Mutating a minibinder against a Caenorhabditis tropicalis SGNH domain-containing protein

A tryptophan in a target loop was the most distinctive residue of the site, lying near a helix lined with leucines, isoleucines and arginines. The target was an SGNH domain-containing protein from Caenorhabditis tropicalis, possibly a single domain of it, and the binder was a 63-residue minibinder. All structures and binding changes were computed, with nothing measured at the bench.

Target sequence: MKNSMDGSKLQAQRQNLISQIDELVEERNSHLSRIDEFSEAKVFDLHWFSLNGALKFVRKIQKAMENSSKRFSQRQEVTLITGWNNRIPWNTSIKTTLLDIYGDAIRVAENNPGRLIWSFEKKWTYADHLF

Starting binder: METLTFEEAAELVFNELVEDGVFVVEGDIDEMFEVIKELRKEAYEAFKNYVEAKGYEIDESNL

The predicted pose of the binder on its target:
Amino acid sequence: MKNSMDGSKLQAQRQNLISQIDELVEERNSHLSRIDEFSEAKVFDLHWFSLNGALKFVRKIQKAMENSSKRFSQRQEVTLITGWNNRIPWNTSIKTTLLDIYGDAIRVAENNPGRLIWSFEKKWTYADHLF
Amino acid sequence: METLTFEEAAELVFNELVEDGVFVVEGDIDEMFEVIKELRKEAYEAFKNYVEAKGYEIDESNL
């Protein structure tokens, strides 16, 4: 049985595996919804992301929605599927973290505790205020 | 050194990661296998390397 050196290699291989899974989950989500499609509801599934992978992905969604907000005809919503049956619900949950960070704009879906609804307001532009 | 089937190795690793809070899952082991079926070559190699680092070998005869 080996300790520190084997433990360091083990942790490195673990992190590499997690990183590869995050890339696969992000690719899978690219087929669920298109961030730049305005005529369809947007749904993303955050299952199997690590916390870090999910946060990076959510930031991409945020940037894309803000870049499009001038073209909204009304408030837009994005559904994030997070799950709710986490073995460590008090510490590293994607759901808990997103609610903590985005609490003003993210709410839990009324009839599904494993879904978050993320709201984006129409951004008023100079053109919108002419006259 | 213990040799595991692919399914046994997948259970070992993914249950560990779920229990440690790395992932949030709503489903069960069948949902885990659906994720594993999507493994690309690079992801499979990372998985295999982690299994081997834990001291096991994967029986690849039926892959």
């Amino acid at each position: 049985m080996k300790n520190s050196m084997d433990g360091s290699k083990l942790q490195a291989q673990r992190q590499n595996l997690i990183s590869q899974i995050d890339e696969l989950v992000e690719e899978r989500n690219s087929h669920l919804s298109r961030i730049d499609e305005f005529s369809e509801a947007k749904v993303f599934d955050l299952h199997w992301f690590s916390l870090n992978g999910a946060l990076k992905f959510v930031r991409k969604i945020q940037k894309a929605m803000e870049n499009s907000s001038k073209r909204f005809s009304q408030r837009q919503e994005v559904t994030l599927i997070t799950g709710w049956n986490n073995r460590i619900p008090w510490n590293t949950s994607i759901k808990t973290t997103l609610l903590d960070i985005y609490g003003d704009a993210i709410r839990v879906a009324e009839n599904n505790p494993g879904r978050l609804i993320w709201s984006f307001e129409k951004k008023w532009t100079y053109a919108d205020h002419l006259f | 050194m213990e040799t595991l089937t692919f399914e046994e190795a997948a259970e070992l690793v993914f249950n560990e990661l779920v229990e440690d809070g790395v992932f949030v899952v709503e489903g069960d082991i069948d949902e885990m296998f659906e994720v594993i079926k999507e493994l690309r070559k690079e992801a499979y190699e990372a998985f295999k390397n982690y299994v081997e680092a834990k001291g096991y070998e994967i029986d690849e005869s039926n892959l």

Each mutant was made from the baseline, the best binder so far, and compared with it. Mutated residues were always the binder's, and the partners named for them the target's.

The first mutation was Glu45Lys, at a helix 3 position with no lasting target contact. Predicted binding stayed put. Lysine found no partner either, which probably made the charge reversal harmless. The baseline was kept.

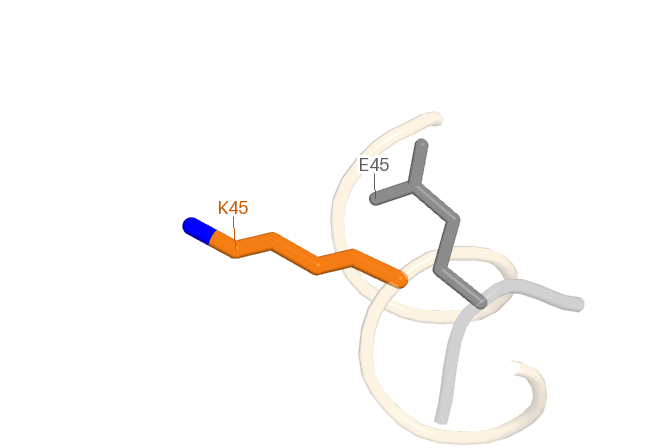
Glu45Lys, with the old side chain gray and the new one orange; target residues are blue in close-ups, but none is near enough to appear here. Here and below, any dashes link polar atoms that lie close in one sampled model; the text follows the consensus of the predictions, so the two can differ.

Glu19Asn changed a helix 1 residue that only grazed Ile88. According to the model, it likely had no effect on binding. Asparagine grazed Ile88 too, suggesting that the charge contributed little. It was not adopted.

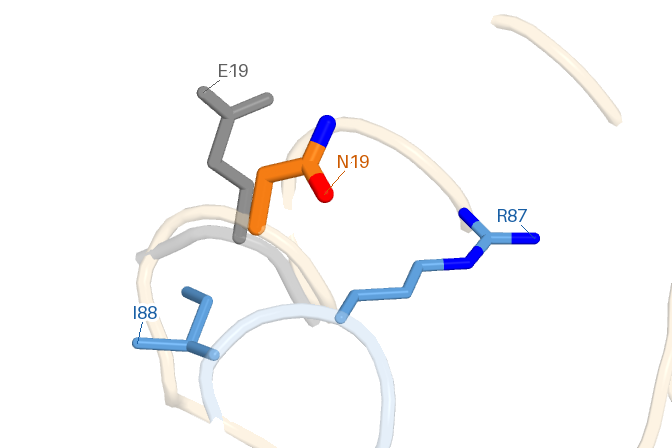
Glu19Asn with target Arg87 and Ile88.

Tyr50Glu replaced a helix 3 ring that lay against Leu10, Gln13, Arg14 and Leu17. The variant was expected to lose much of its affinity and was dropped. The model could not place it reliably. Presumably a charged carboxylate could not substitute for a ring covering leucines and the aliphatic stems of polar side chains.

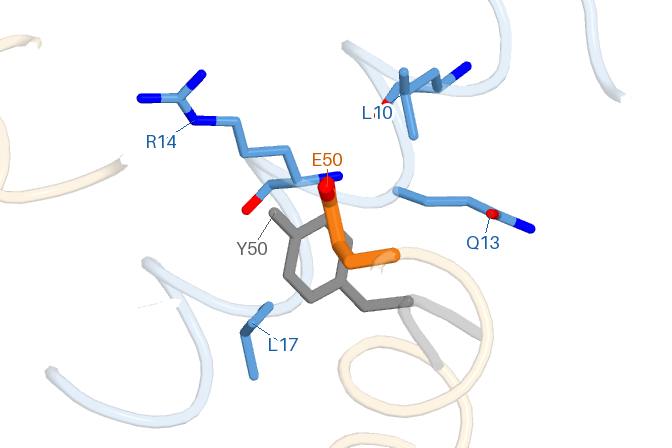
Tyr50Glu with target Leu10, Gln13, Arg14 and Leu17.

Glu26Asp shortened a loop residue resting on His47 and Gly83. Predicted affinity improved, and this mutant became the baseline. Aspartate kept both contacts and added a hydrogen bond to His47. Having one less methylene probably held the carboxylate at a better distance, with less flexibility to give up.

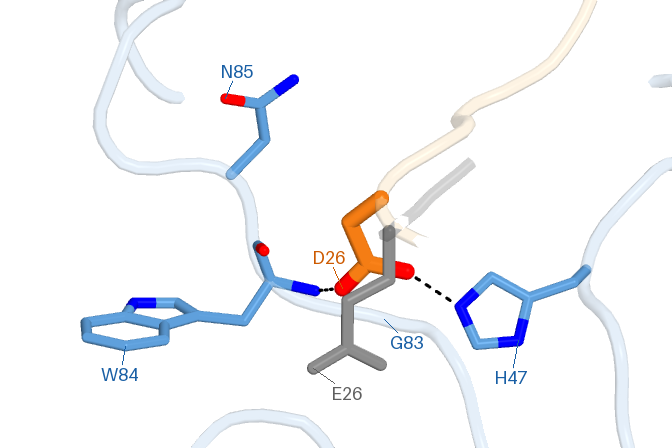
Glu26Asp with target His47, Gly83, Trp84 and Asn85.

Phe23Tyr and Val24Pro were combined in the same loop. Phe23 had leaned on Ile21, Trp48 and Phe49, while Val24 brushed His47, Trp48, Thr82 and Ser93. Modelled binding went down, so the pair was discarded. Tyrosine added Ser50 and proline met Ile94, but binder Asp26 lost its hydrogen bond to His47. A reshaped loop may have been responsible, though neither mutation was isolated.

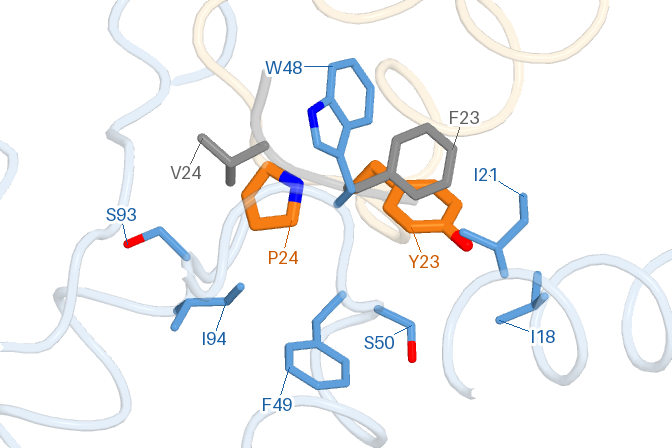
Phe23Tyr and Val24Pro with target Ile18, Ile21, Trp48, Phe49, Ser50, Ser93 and Ile94.

Phe23Tyr, again at the ring against Ile21, Trp48 and Phe49, was next paired with Ile36Met, at a helix 2 position without a steady partner. The model suggested no effect on binding, and the baseline stood. Tyrosine kept phenylalanine's contacts and methionine made none, so the added hydroxyl seemed tolerable.

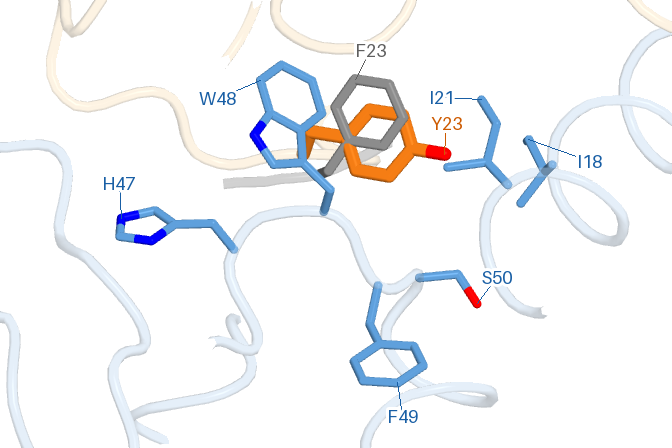
Phe23Tyr with target Ile18, Ile21, His47, Trp48, Phe49 and Ser50.

Val13Phe and Phe14Val swapped neighbors in helix 1, where Val13 had skimmed Leu17 and Phe14 had contacted Ile21. The variant was predicted to lose affinity and was set aside. Phe13 reached Leu17 and Ile21, and Val14 met Trp48, but binder Val25 left Trp48, Ala46 left Leu17 and Asp26 lost its hydrogen bond. Relocating the ring apparently disturbed the wider fit.

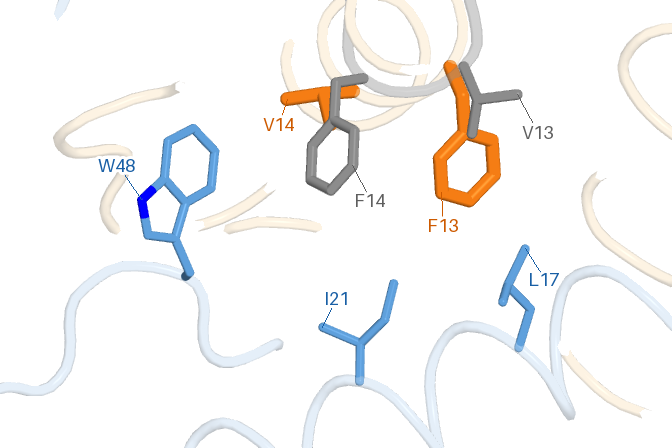
Val13Phe and Phe14Val with target Leu17, Ile21 and Trp48.

Glu16Asp shortened a helix 1 side chain salt-bridged to Arg14, while Tyr50Trp enlarged the ring on Leu10, Gln13, Arg14 and Leu17. Computed affinity declined steeply, and the pair was rejected. No dependable binding arrangement emerged. The indole may have been too bulky or the aspartate too short; this mutant could not distinguish them.

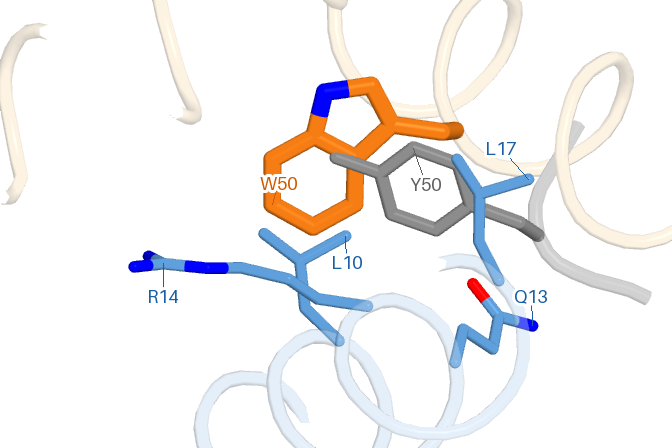
Tyr50Trp with target Leu10, Gln13, Arg14 and Leu17.

Asp20Ser altered helix 1's other salt bridge to Arg14, and Asp26Glu reverted the loop residue touching His47 and Gly83. Predicted binding went down, leaving the baseline unchanged. Serine hydrogen-bonded to Arg14, but binder Glu16 lost its bridge too, and Glu26 moved to Asn85. The reversion probably cost something, given the earlier single mutant, and poorer charge pairing may have added to it.

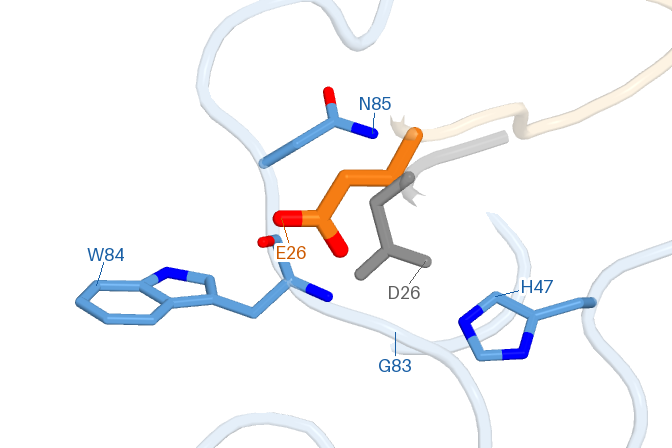
Asp26Glu with target His47, Gly83, Trp84 and Asn85.

Met32Phe changed a helix 2 residue on Trp48, and Ala46Ser a helix 3 residue tucked against Leu17 and Gln20. By the model's estimate, the pair greatly diminished binding, and it was dropped. Phenylalanine stayed on Trp48, serine traded alanine's contacts for a hydrogen bond to Asn16, and binder Phe14 left Ile21. A rigid ring or a hydroxyl at a close nonpolar contact could each have spoiled the fit.

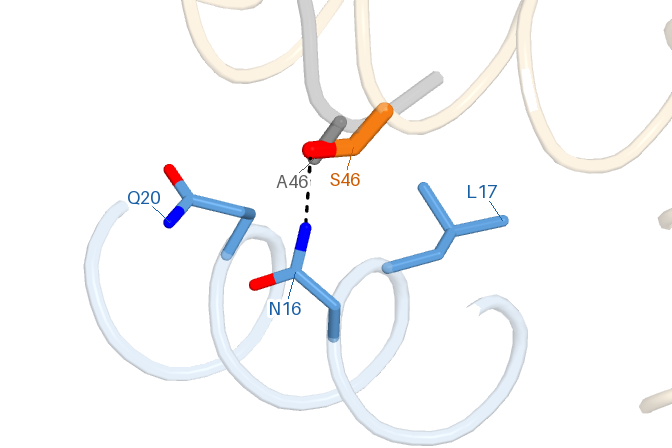
Ala46Ser with target Asn16, Leu17 and Gln20.

Lys54Leu replaced a helix 3 residue at the fringe of Leu10. The variant was expected to lose affinity and was not kept. Leucine actually made fuller contact with Leu10, so the contacts did not explain the loss.

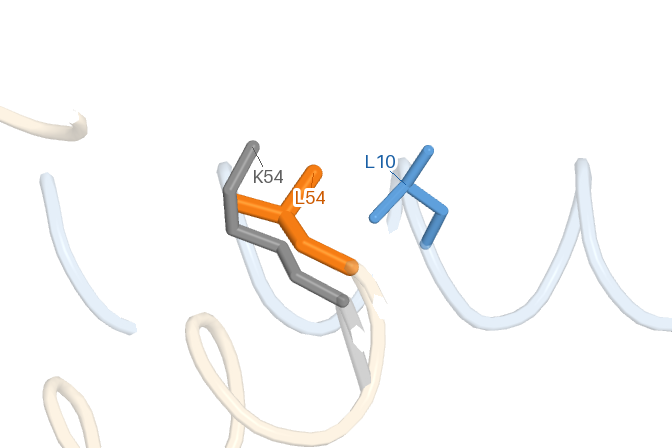
Lys54Leu with target Leu10.

Met32Tyr put a ring at the position on Trp48, alongside Ala53Ser in helix 3, where alanine lightly touched Leu10 and Gln13. Predicted affinity declined, and the baseline held. Both new residues kept the old contacts, but binder Phe14 again left Ile21. That recurrence hinted that rings at position 32 fit less well than flexible methionine, although neither ring was tested alone.

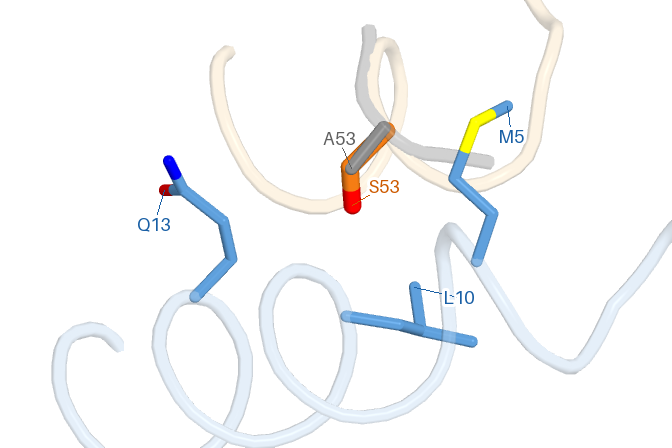
Ala53Ser with target Met5, Leu10 and Gln13.

Tyr56Leu changed a loop residue beyond helix 3 that had no regular target partner. Modelled binding stayed level, and the mutation was not adopted. Leucine also stayed clear, consistent with a position outside the interface.

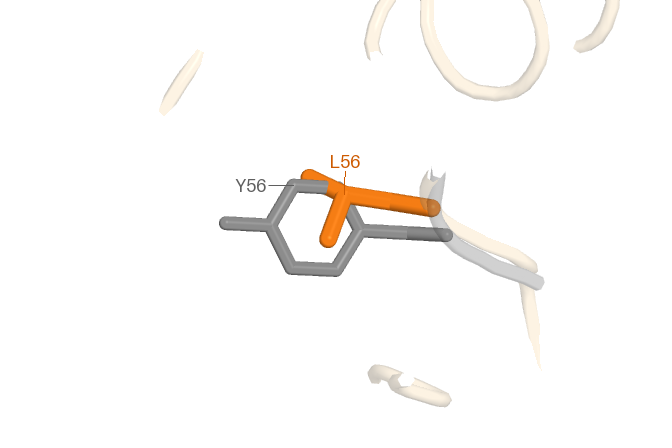
Tyr56Leu, with no target residue near enough to draw.

Phe47Met removed a helix 3 ring resting on Leu17, together with Ala53Ser at the edge of Leu10 and Gln13. The model indicated much weaker binding, so both were discarded. Serine hydrogen-bonded to Gln13, but methionine only skimmed Leu17. Losing aromatic cover over that leucine, and perhaps support for the binder's fold, was a plausible cause, though not an isolated one.

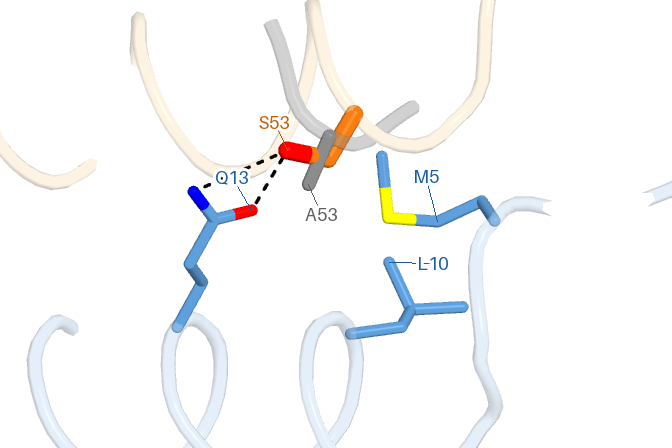
Ala53Ser with target Met5, Leu10 and Gln13.

Val24Pro, at the loop position brushing His47, Trp48, Thr82 and Ser93, was combined with Arg40Phe in helix 2. Arg40 had bridged to Glu23 and Glu27 in the starting design but had no steady partner in the baseline. The variant was predicted to gain affinity and became the new baseline. The binder shifted on the target: proline nestled against Ser50, Leu51, Ser93 and Ile94, and phenylalanine covered Leu17 and Ile21. Binder Asp26 exchanged its His47 hydrogen bond for a backbone one with Trp84, Val25 moved from Trp48 to Ile88, and Phe14 left Ile21. New nonpolar burial probably outweighed the losses. Since proline had also appeared in a mutant that fared worse, its benefit, if any, may have depended on Phe40.

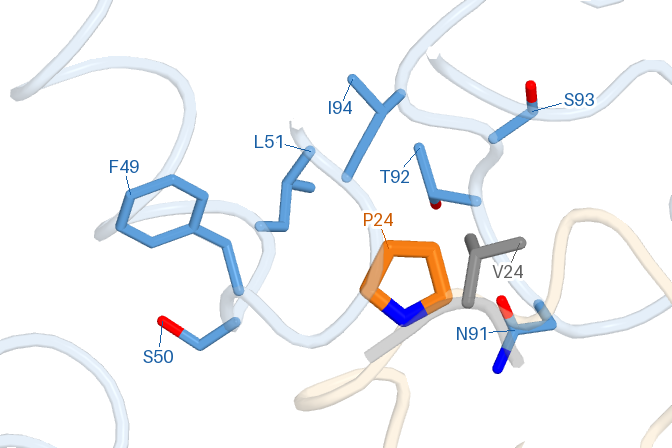
Val24Pro with target Phe49, Ser50, Leu51, Asn91, Thr92, Ser93 and Ile94.

Asn49Asp added a charge in helix 3, where asparagine just reached Gln13. Computed affinity did not depart from the baseline, which was retained. Aspartate made the same marginal contact, probably too exposed for its charge to matter.

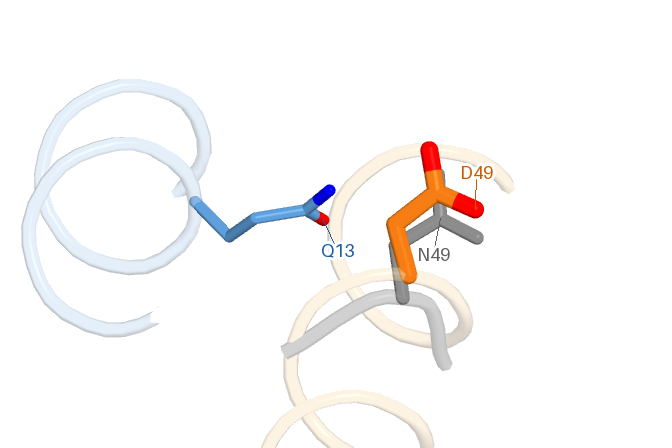
Asn49Asp with target Gln13.

Thr3Ile, in the N-terminal loop and without a steady partner, accompanied Ala53Ser, where alanine now sat against Leu10 and Gln13. Predicted binding stayed put, and neither was carried forward. Isoleucine found no partner and serine kept alanine's contacts, though binder Pro24 lost Ser50. Serine thus seemed tolerable here, pointing cautiously to its companion mutations in the earlier losses.

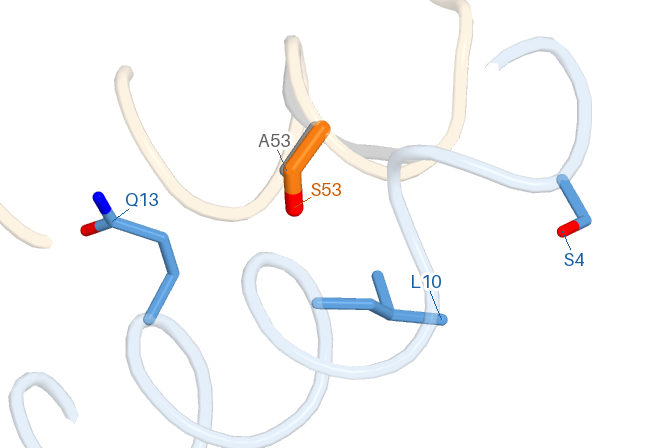
Ala53Ser with target Ser4, Leu10 and Gln13.

The best design carried Val24Pro, Glu26Asp and Arg40Phe. It was predicted to bind far better than the start, with a confidently modelled interface.

Final binder: METLTFEEAAELVFNELVEDGVFPVDGDIDEMFEVIKELFKEAYEAFKNYVEAKGYEIDESNL

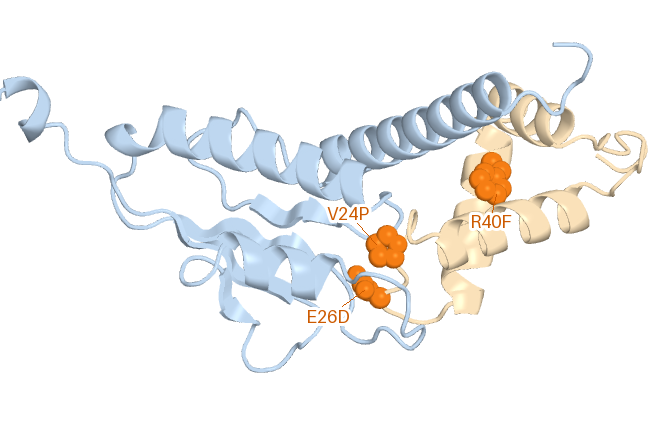
The final complex, with the target pale blue, the binder pale orange and side chains that differ from the start as orange spheres.

Overall, the predictions favored nonpolar cover along the target helix from Leu10 to Leu24. Binder Tyr50 spanned target Leu10 to Leu17, with Phe23, Phe40, Phe47, Leu39 and small Ala46 covering the stretch around target Leu17 and Ile21. Acidic side chains suited the flanking arginines: binder Glu16 and Asp20 for Arg14, and Glu42 for Arg28. At the target loops, the favored design placed Met32 and Val35 on Trp48, Pro24 against Leu51 and Ile94, and a short aspartate at 26 beside Gly83 to Asn85.

The predictions argued against glutamate at binder positions 26 or 50 and leucine at 54. Less certainly, since these came in pairs, they disfavored tryptophan at 50, rings at 32, serine at 46, methionine at 47, swapping 13 and 14, and shortening the acids facing target Arg14. Changes at peripheral binder positions 3, 19, 36, 45, 49 and 56 offered no predicted gain.